# An antibody Fv against a Coat F domain-containing protein

The surface covered by the binder consisted of helical stretches, rich in glutamine and dotted with charges, and a C-terminal loop. It belonged to a Coat F domain-containing protein from Thermoanaerobacteraceae. Nothing was measured: all structures and outcomes here were computed predictions.

Target: MMVQIAISEMEKLQLRHHLGIEQVRAKKLAGYAEQVRDPALKNLLNQMNQVSQQHIGTLQSLLGQAGIPQSPATHF

Starting Fv: VH: QVQLKESGPGLVAPSQSLSITCTVSGFSITFRNVNWVRQPPEKGLEWLGMIQGERYTYYNSALKSRLSITKDNSKSQVFLKMNSLQTDDTARYYCAMDNAYLGMKYWGQGTLVTVSA VL: NIMMTQSPSSLAVSAGEKVTMSCKSSQSLLDDYDDDLLLAWYQQKPGQSPKLLIYWASRRASGVPDRFTGSGSGTDFTLTINSVQTEDLAVYYCHQDKGAPTFGGGTKLEIK

The predicted pose of the binder on its target:
């Protein structure tokens, strides 16, 4: 059984906005992890980046269930 | 630590299809972007497409009608299929993994595909 | 698509000399969400896979020597090698991922 969620136009905007925020977070965490030298901090930043990537996947799935066209990375 | 390795057919006849497997070790591909890039002999790099996260695919618009990228997260593998090969599709085919728009940090060694009658 | 134009197509220098090469994009590479420039530089030595040198126009990737410097803004970008070493023999590619990813045509660096 396929579940499609009916949501308001404001809720659609909120989901897309939060997707954008998570994508920037993932980018910044990856950049910070690349620059830091401390292995423990680098590992923590990479773990945080992985969590942010999971949130992106969840938001994309919710947008799909709501019938909203999904785009690739925020930049194309 | 992180390694990517492409496995492909080597020689393909014109008009046939190409299938290449990228196997990734040392890192989970579930929520990562894996790109395909090719390089004809003595020529430059050409981005072919990518698979983002679970299943979102994006393709070079000039090649989109001939390309399909899929993945199997449990096997840590990404697959490139290209249809209707011609001799100018002869190239070294790379898979590469980027890290959230920092560029492609991890590259395979590439696999040479020659399209010849 | 965003077009990437590199110049010169090739150049030859002596070890120890300073090298500058250009990359120009047909559109701004400024990220829509912050002030990062989505431009990378890759080094490809003969017979090797490309290696990421620079991301966000000016940040060196881990393990890249500090003689490699990236700079630029908007649509005009430069890779500089302050004192070329013999192992820097390679083709250098710029790359953008602001839109659908594209590479420049490359700049071949030879050491005399």
């Amino acid at each position: 059984m396929m579940v499609q969620i009916a949501i308001s136009e404001m809720e659609k905007l909120q989901l897309r906005h939060h997707l954008g925020i998570e994508q920037v977070r993932a980018k910044k965490l990856a950049g910070y992890a690349e620059q830091v030298r401390d292995p423990a901090l680098k590992n923590l930043l990479n773990q945080m980046n992985q969590v942010s990537q999971q949130h992106i996947g969840t938001l994309q799935s919710l947008l799909g269930q709501a019938g909203i066209p999904q785009s690739p990375a925020t930049h194309f | 630590q992180v390694q990517l390795k492409e496995s492909g057919p080597g020689l393909v006849a014109p008009s046939q299809s190409l299938s290449i497997t990228c196997t990734v070790s040392g890192f989970s591909i579930t929520f990562r972007n894996v790109n395909w890039v090719r390089q004809p002999p003595e020529k430059g790099l050409e981005w072919l497409g990518m698979i983002q996260g679970e299943r979102y695919t994006y393709y070079n618009s000039a090649l989109k009608s001939r390309l399909s990228i899929t993945k199997d997260n449990s096997k840590s593998q990404v697959f490139l299929k290209m249809n209707s090969l011609q001799t100018d599709d002869t190239a070294r085919y790379y898979c590469a993994m980027d890290n959230a728009y920092l560029g492609m940090k991890y590259w395979g060694q590439g696999t040479l595909v020659t399209v010849s009658a | 698509n965003i077009m990437m134009t590199q110049s010169p197509s090739s150049l030859a220098v002596s070890a120890g000399e300073k090298v500058t090469m250009s990359c120009k994009s047909s559109q701004s590479l400024l990220d829509d969400y912050d002030d990062d420039l989505l431009l990378a530089w890759y080094q490809q030595k003969p017979g090797q896979s490309p290696k990421l040198l620079i991301y966000w126009a000016s940040r060196r990737a881990s393990g890249v020597p500090d003689r490699f410097t990236g700079s630029g803004s908007g649509t005009d970008f430069t890779l500089t090698i302050n004192s070329v070493q013999t192992e820097d023999l390679a083709v250098y590619y710029c790359h953008q991922d602001k839109g659908a990813p594209t590479f420049g045509g490359g700049t071949k660096l030879e050491i005399k």

Numbering is sequential along each chain. Binder residues are marked VH or VL, and unmarked residues belong to the target.

Initially, VL lay over K27, K28 and G31, while VH reached Q53, Q54 and Q60. Both chains met E34 and the loop ending in F76. Each step was built on the running best and compared with it.

## 1. A lysine in CDR-L3

VL K98Y was predicted to weaken binding. The lysine had only grazed H75 and F76, and the variant could not be placed reliably, so the contacts left the loss unexplained. The starting design remained the running best.

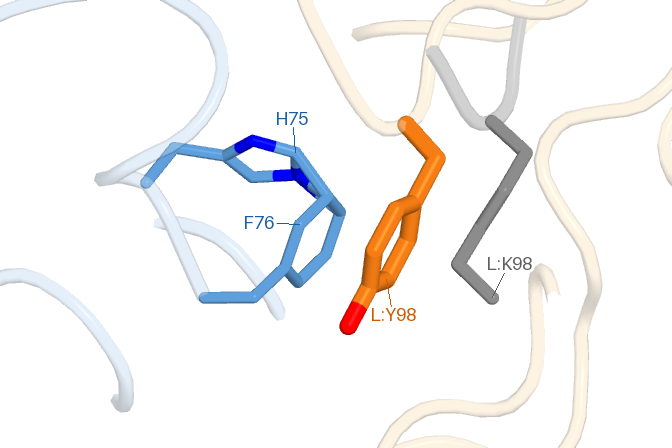
VL K98Y beside H75 and F76, with the old side chain gray, the new one orange and target residues blue. Throughout, dashed lines are the polar contacts of just the one model drawn; the text counts only contacts that most of the models share.

## 2. Across VL

Together, VL D36G, Y55K, R59T and D97I weakened predicted binding and were dropped. VL D36 had formed salt bridges with K27 and K28, and VL Y55 had hydrogen-bonded to Q35 and the G31 backbone. The other two had made little or no contact. Losing those polar anchors was a plausible cause, although no dependable pose emerged.

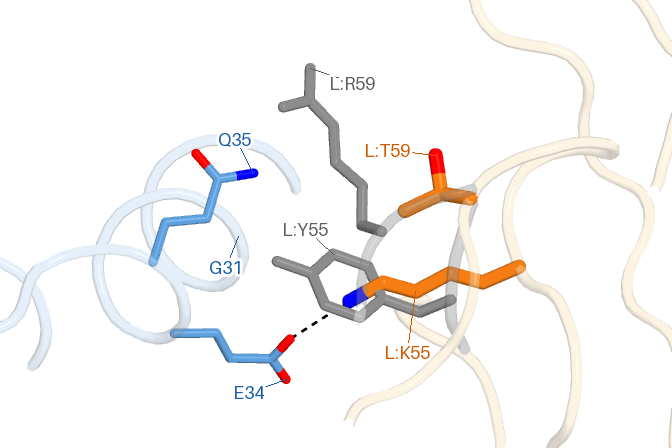
VL Y55K and R59T with G31, E34 and Q35.

## 3. Moving an arginine in CDR-H2

VH Q52R and R55M were predicted to strengthen binding and entered the running best. Where glutamine had merely brushed Q60, VH R52 hydrogen-bonded to Q53 and lay against I56, as suits a long chain with a polar tip. VH M55 lightly touched S61 and Q65, where arginine had found no steady partner. Neither mutation was tried alone.

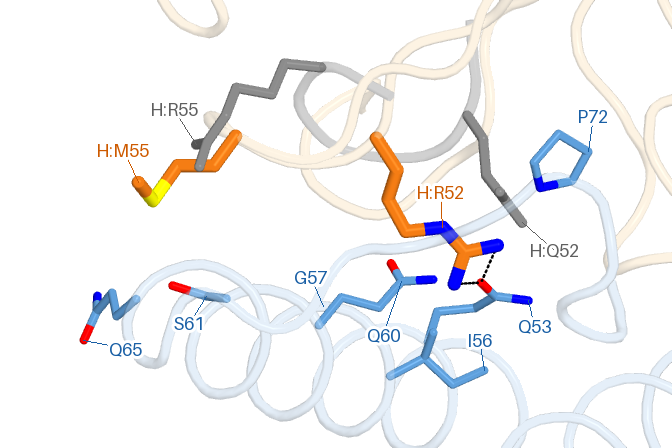
VH Q52R and R55M with Q53, I56, Q60, S61 and Q65.

## 4. Two aromatics and an aspartate

Predicted binding strengthened with VH F31D, VH Y101S and VL D97P, and all were kept. VH D31 packed against Q53 and Q54 as phenylalanine had, perhaps better suiting their amides. VH S101 gave up the tyrosine's broad packing and only skimmed K27, while VL position 97 stayed out of contact. The gain may have been indirect, since VH R52 and VH Y56 acquired hydrogen bonds to Q60.

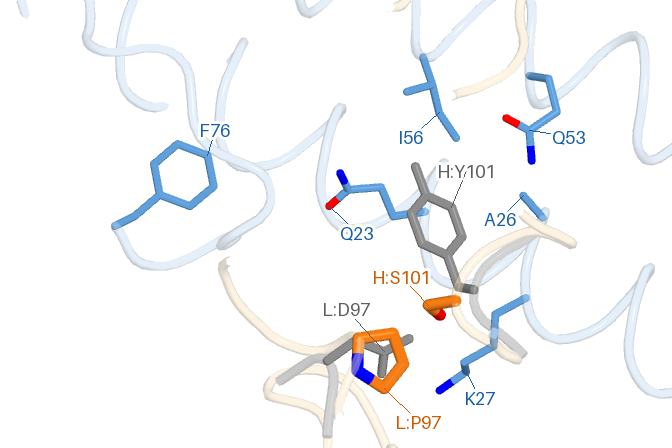
VH Y101S and VL D97P with Q23, A26, K27, I56 and F76.

## 5. Across both chains

VH S28T, Y56F and N99D with VL G99R left predicted binding essentially unchanged and were not adopted. VH F56 still packed on Q60 and Q70 but lost the tyrosine's hydrogen bonds to the target backbone. VH D99 bonded to N49 instead of E34, VL R99 met A73, and VH position 28 remained uninvolved. Gains and losses may have cancelled.

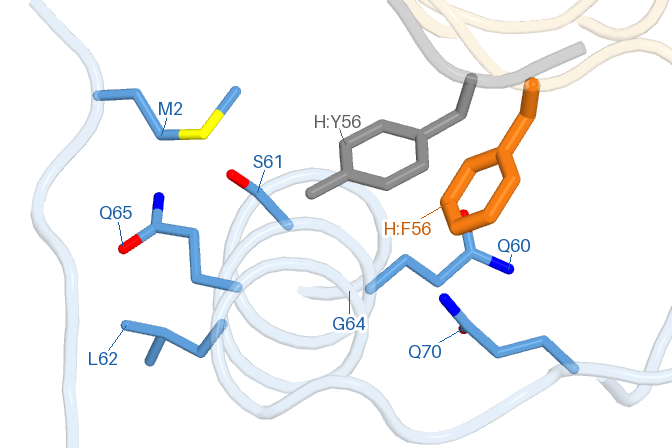
VH Y56F with Q60, S61 and Q70.

## 6. An aspartate and a framework tyrosine

VL D34Q with VL Y55L was predicted to weaken binding greatly, and both were discarded. No reliable pose was found. Neutral glutamine could not reproduce the aspartate's salt bridges to K27 and K28, nor leucine the tyrosine's hydrogen bonds to G31 and Q35. Either loss could have been responsible.

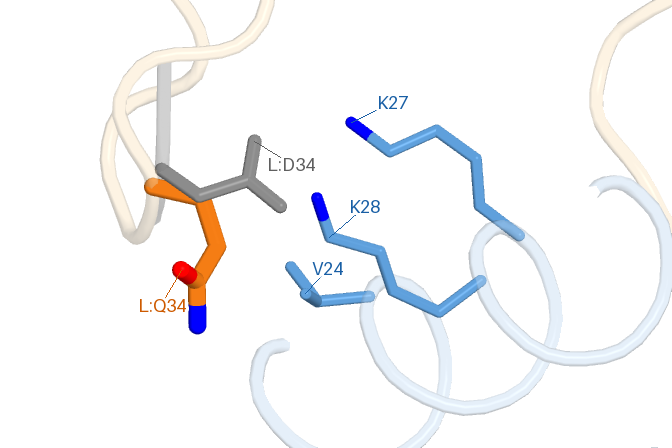
VL D34Q with V24, K27 and K28.

## 7. Glycines in VH

VH R32G, R52G and A100G sharply weakened predicted binding and were rejected. The original side chains had engaged Q53, I56, Q60 and A26. Glycine removed them and probably loosened the loops, but the variant's placement was too uncertain to apportion the effect.

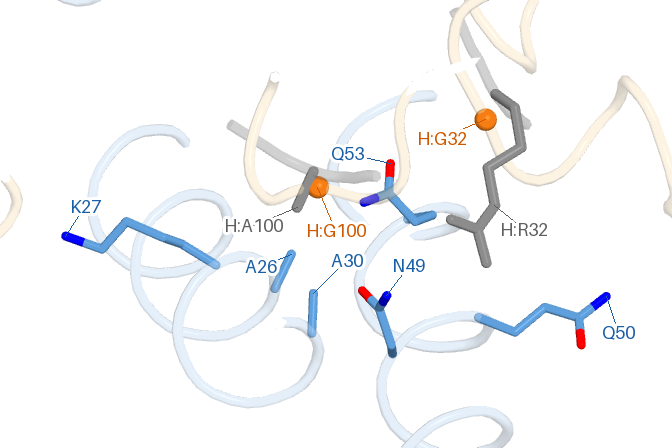
VH A100G and R32G, laid onto the earlier pose, with A26, Q50 and Q53.

## 8. CDR-H1 and CDR-H2

Binding was predicted to weaken with VH D31N, R52Q and Y56L, so the running best stood. VH N31 preserved the packing on Q53 and Q54. However, VH Q52 lost the arginine's hydrogen bonds to Q53 and Q60, and VL-facing contacts aside, VH L56 scarcely reached Q60 and Q70. Both positions appeared to favor greater reach.

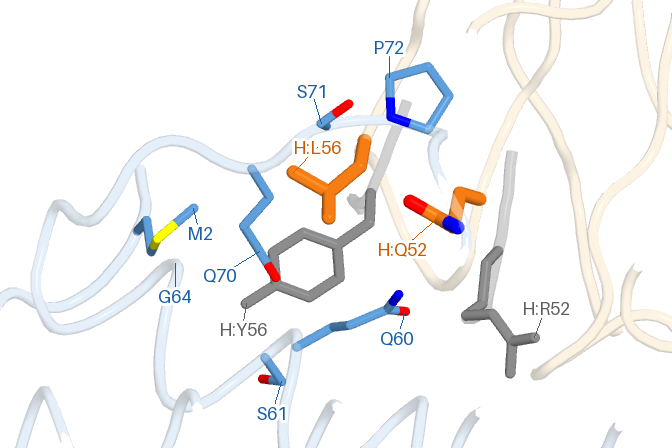
VH Y56L and R52Q with Q60, S61 and Q70.

## 9. A tyrosine in CDR-L1

VL D36Y alone was predicted to weaken binding severely and was set aside. Tyrosine rested against K28, but the salt bridges to K27 and K28 vanished, as did some distant VH R52 hydrogen bonds. Aromatic packing apparently could not substitute for a carboxylate between these lysines.

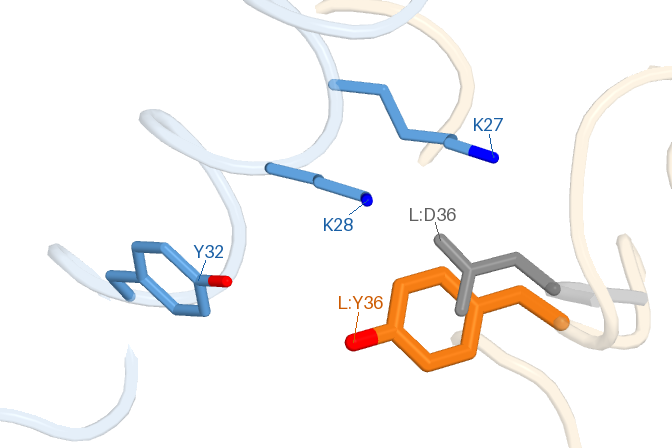
VL D36Y with K27, K28 and Y32.

## 10. Around the interface

VH G53N, Y58R and L102I with VL S62T strengthened predicted binding, giving a new running best. VH N53 began to touch G57 and Q60, and VH R58 packed on F76 where tyrosine had covered Q70 to P72. VH I102 kept A30 and G31 but released K27. VL T62 retained the hydrogen bonds to E34 and added one to K42. Nearby, VH W47 joined the packing on F76 and VH M55 settled against S61 and G64. The credit could not be divided.

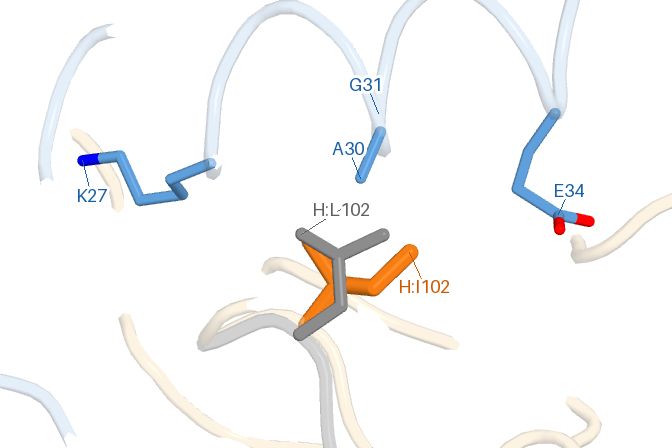
VH L102I with K27, A30, G31 and E34.

## 11. Leucine, aspartate and proline

VH R32L, VH Y56D and VL G99P were predicted to weaken binding and went no further. The pose shifted: VH L32 met N46 instead of Q50 and Q53, and VH D56 lost the ring's hold on Q60 and Q70. VL P99 gained packing on A73, H75 and F76, which seemingly did not compensate.

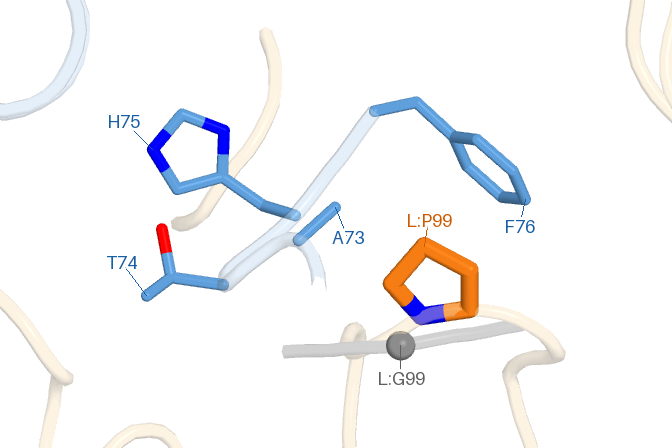
VL G99P with A73, H75 and F76, the old binder laid onto the new pose.

## 12. Glutamate to aspartate

Predicted binding weakened with VH E54D, which was not retained. The glutamate had no steady partner, whereas aspartate grazed G57, Q60 and S61. Neighboring contacts rearranged, and VH R32 lost its hydrogen bond to Q50, but no clear cause emerged.

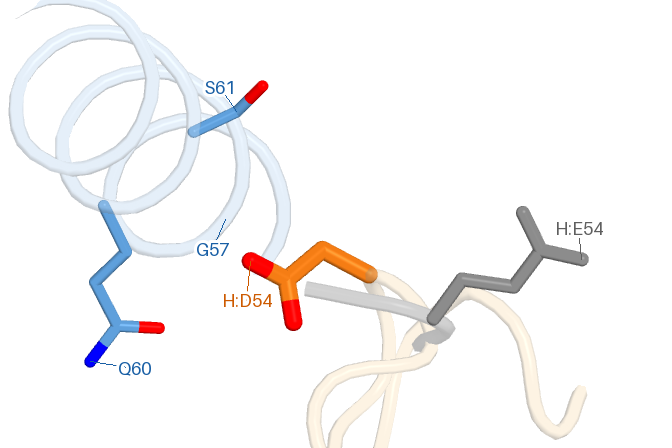
VH E54D with G57, Q60 and S61, the old binder laid onto the new pose.

## 13. A proline in CDR-H1

VH N33P was predicted to strengthen binding and joined the running best. The asparagine's hydrogen bond to the F76 backbone disappeared, and proline only brushed Q53. Elsewhere, VH N53 bonded to the G57 backbone and VL D31 to T74. Proline may have helped by restraining the loop.

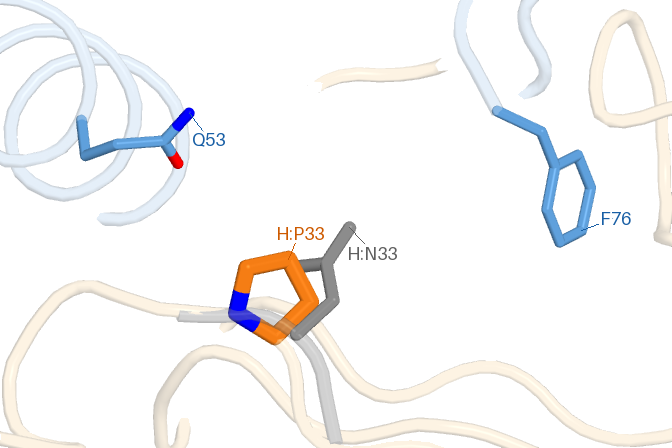
VH N33P with Q53 and F76.

## 14. Methionine and histidine

VH R52M with VL D32H was predicted to weaken binding drastically, and neither was kept. The variant had no trustworthy pose. Methionine offered length but could not replace the arginine's hydrogen bonds to Q53 and Q60. Histidine might also have disturbed the aspartate's packing on T74.

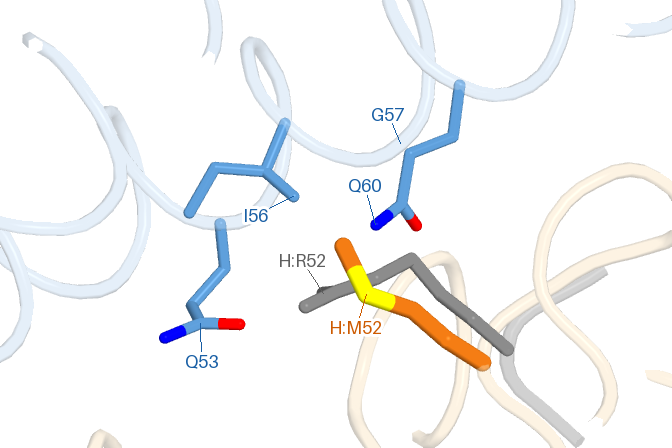
VH R52M, laid onto the earlier pose, with Q53, I56 and Q60.

## 15. Mainly CDR-L1 and CDR-L3

Combining VH D31H with VL D31L, Y33H and K98L weakened predicted binding, leaving the running best in place. VH H31 still met Q53 and Q54. VL L31 packed on K27 and F76 but lost the K27 salt bridge and hydrogen bonds to T74 and H75. VL H33 let go of G20, V24 and the target's loop, and VL L98 lost the backbone pairing with H75. These VL losses were the likeliest cause.

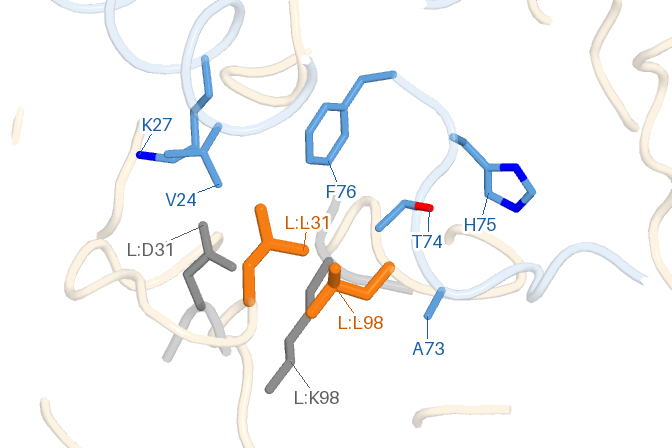
VL D31L and K98L with K27, T74, H75 and F76.

## 16. Both ends of the site

Much weaker binding was predicted for VH Y56D with VL D36Y and R60S, and the set was abandoned. VH D56 hydrogen-bonded to Q60 but lost Q70, while VL S60 preserved the bond from its backbone to Q35. VL Y36 bonded to Y32 yet again forfeited the lysine salt bridges, which step 9 suggested could alone account for a large loss.

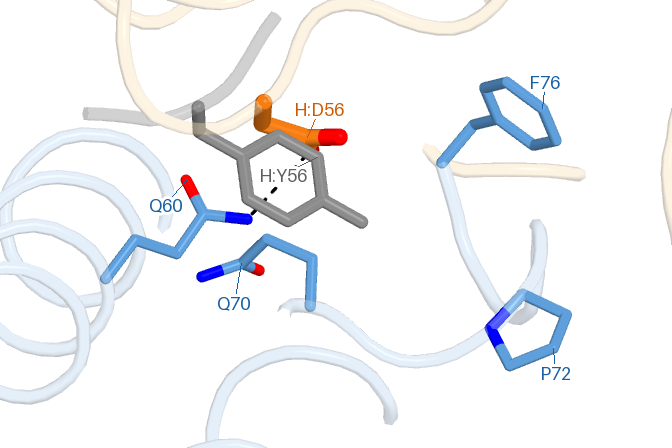
VH Y56D with Q60, Q70, P72 and F76.

## 17. Bulkier side chains

VH D31Y, VH A100I and VL D31Y were predicted to weaken binding and were rejected. VH Y31 kept Q53 and Q54, while VH I100 met Q53 instead of A26. VL Y31 packed on V24 and K27, losing the salt bridge and the hydrogen bonds to T74 and H75. As in step 15, packing seemed a poor exchange for that carboxylate.

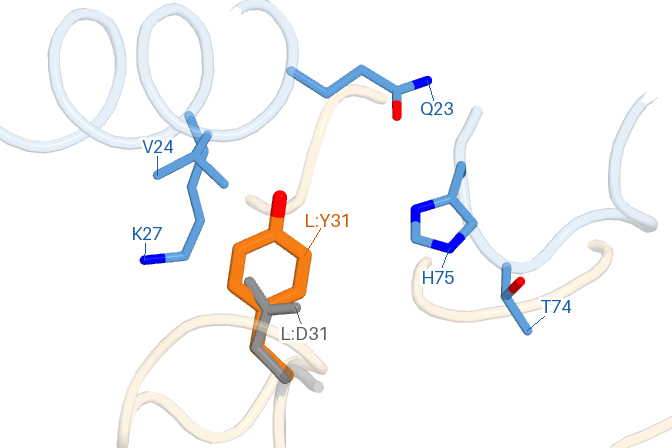
VL D31Y with V24, K27, T74 and H75.

## What the predictions favor

The best design came from step 13 and also carried the mutations of steps 3, 4 and 10. It was predicted to bind far more strongly than the start, with a confidently modelled interface.

Final Fv: VH: QVQLKESGPGLVAPSQSLSITCTVSGFSITDRPVNWVRQPPEKGLEWLGMIRNEMYTRYNSALKSRLSITKDNSKSQVFLKMNSLQTDDTARYYCAMDNASIGMKYWGQGTLVTVSA VL: NIMMTQSPSSLAVSAGEKVTMSCKSSQSLLDDYDDDLLLAWYQQKPGQSPKLLIYWASRRATGVPDRFTGSGSGTDFTLTINSVQTEDLAVYYCHQPKGAPTFGGGTKLEIK

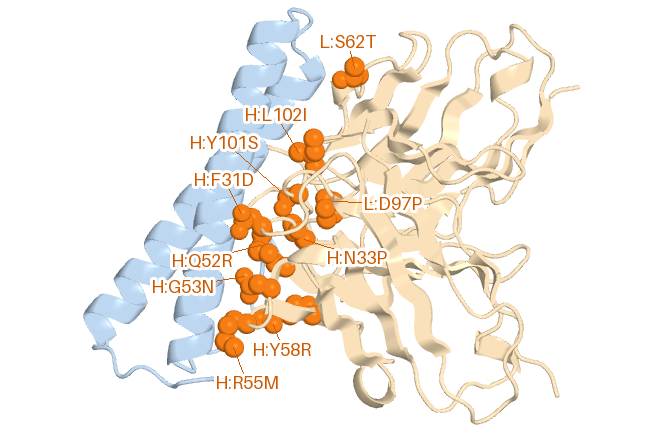
The final complex, with the target pale blue, the binder pale orange and side chains differing from the start as orange spheres.

The predictions favor aspartates at VL 31, 34 and 36 facing K27 and K28, with the clearest evidence at VL 36. VL Y33, Y55 and W56 supply aromatic packing around them, while VH K105 and VL T62 hold E34.

The glutamine-rich helix appears to want long hydrogen-bond donors, VH R32 and R52, alongside an aromatic ring at VH 56 and methionine at VH 55. Proline is favored at VH 33, and VH W47, VH R58 and VL P101 cover F76.

The changes to avoid are neutralizing the VL aspartates, stripping the polar tips from VH R52 or VL Y55, and shrinking the ring at VH 56, although most of these were tried only in combination.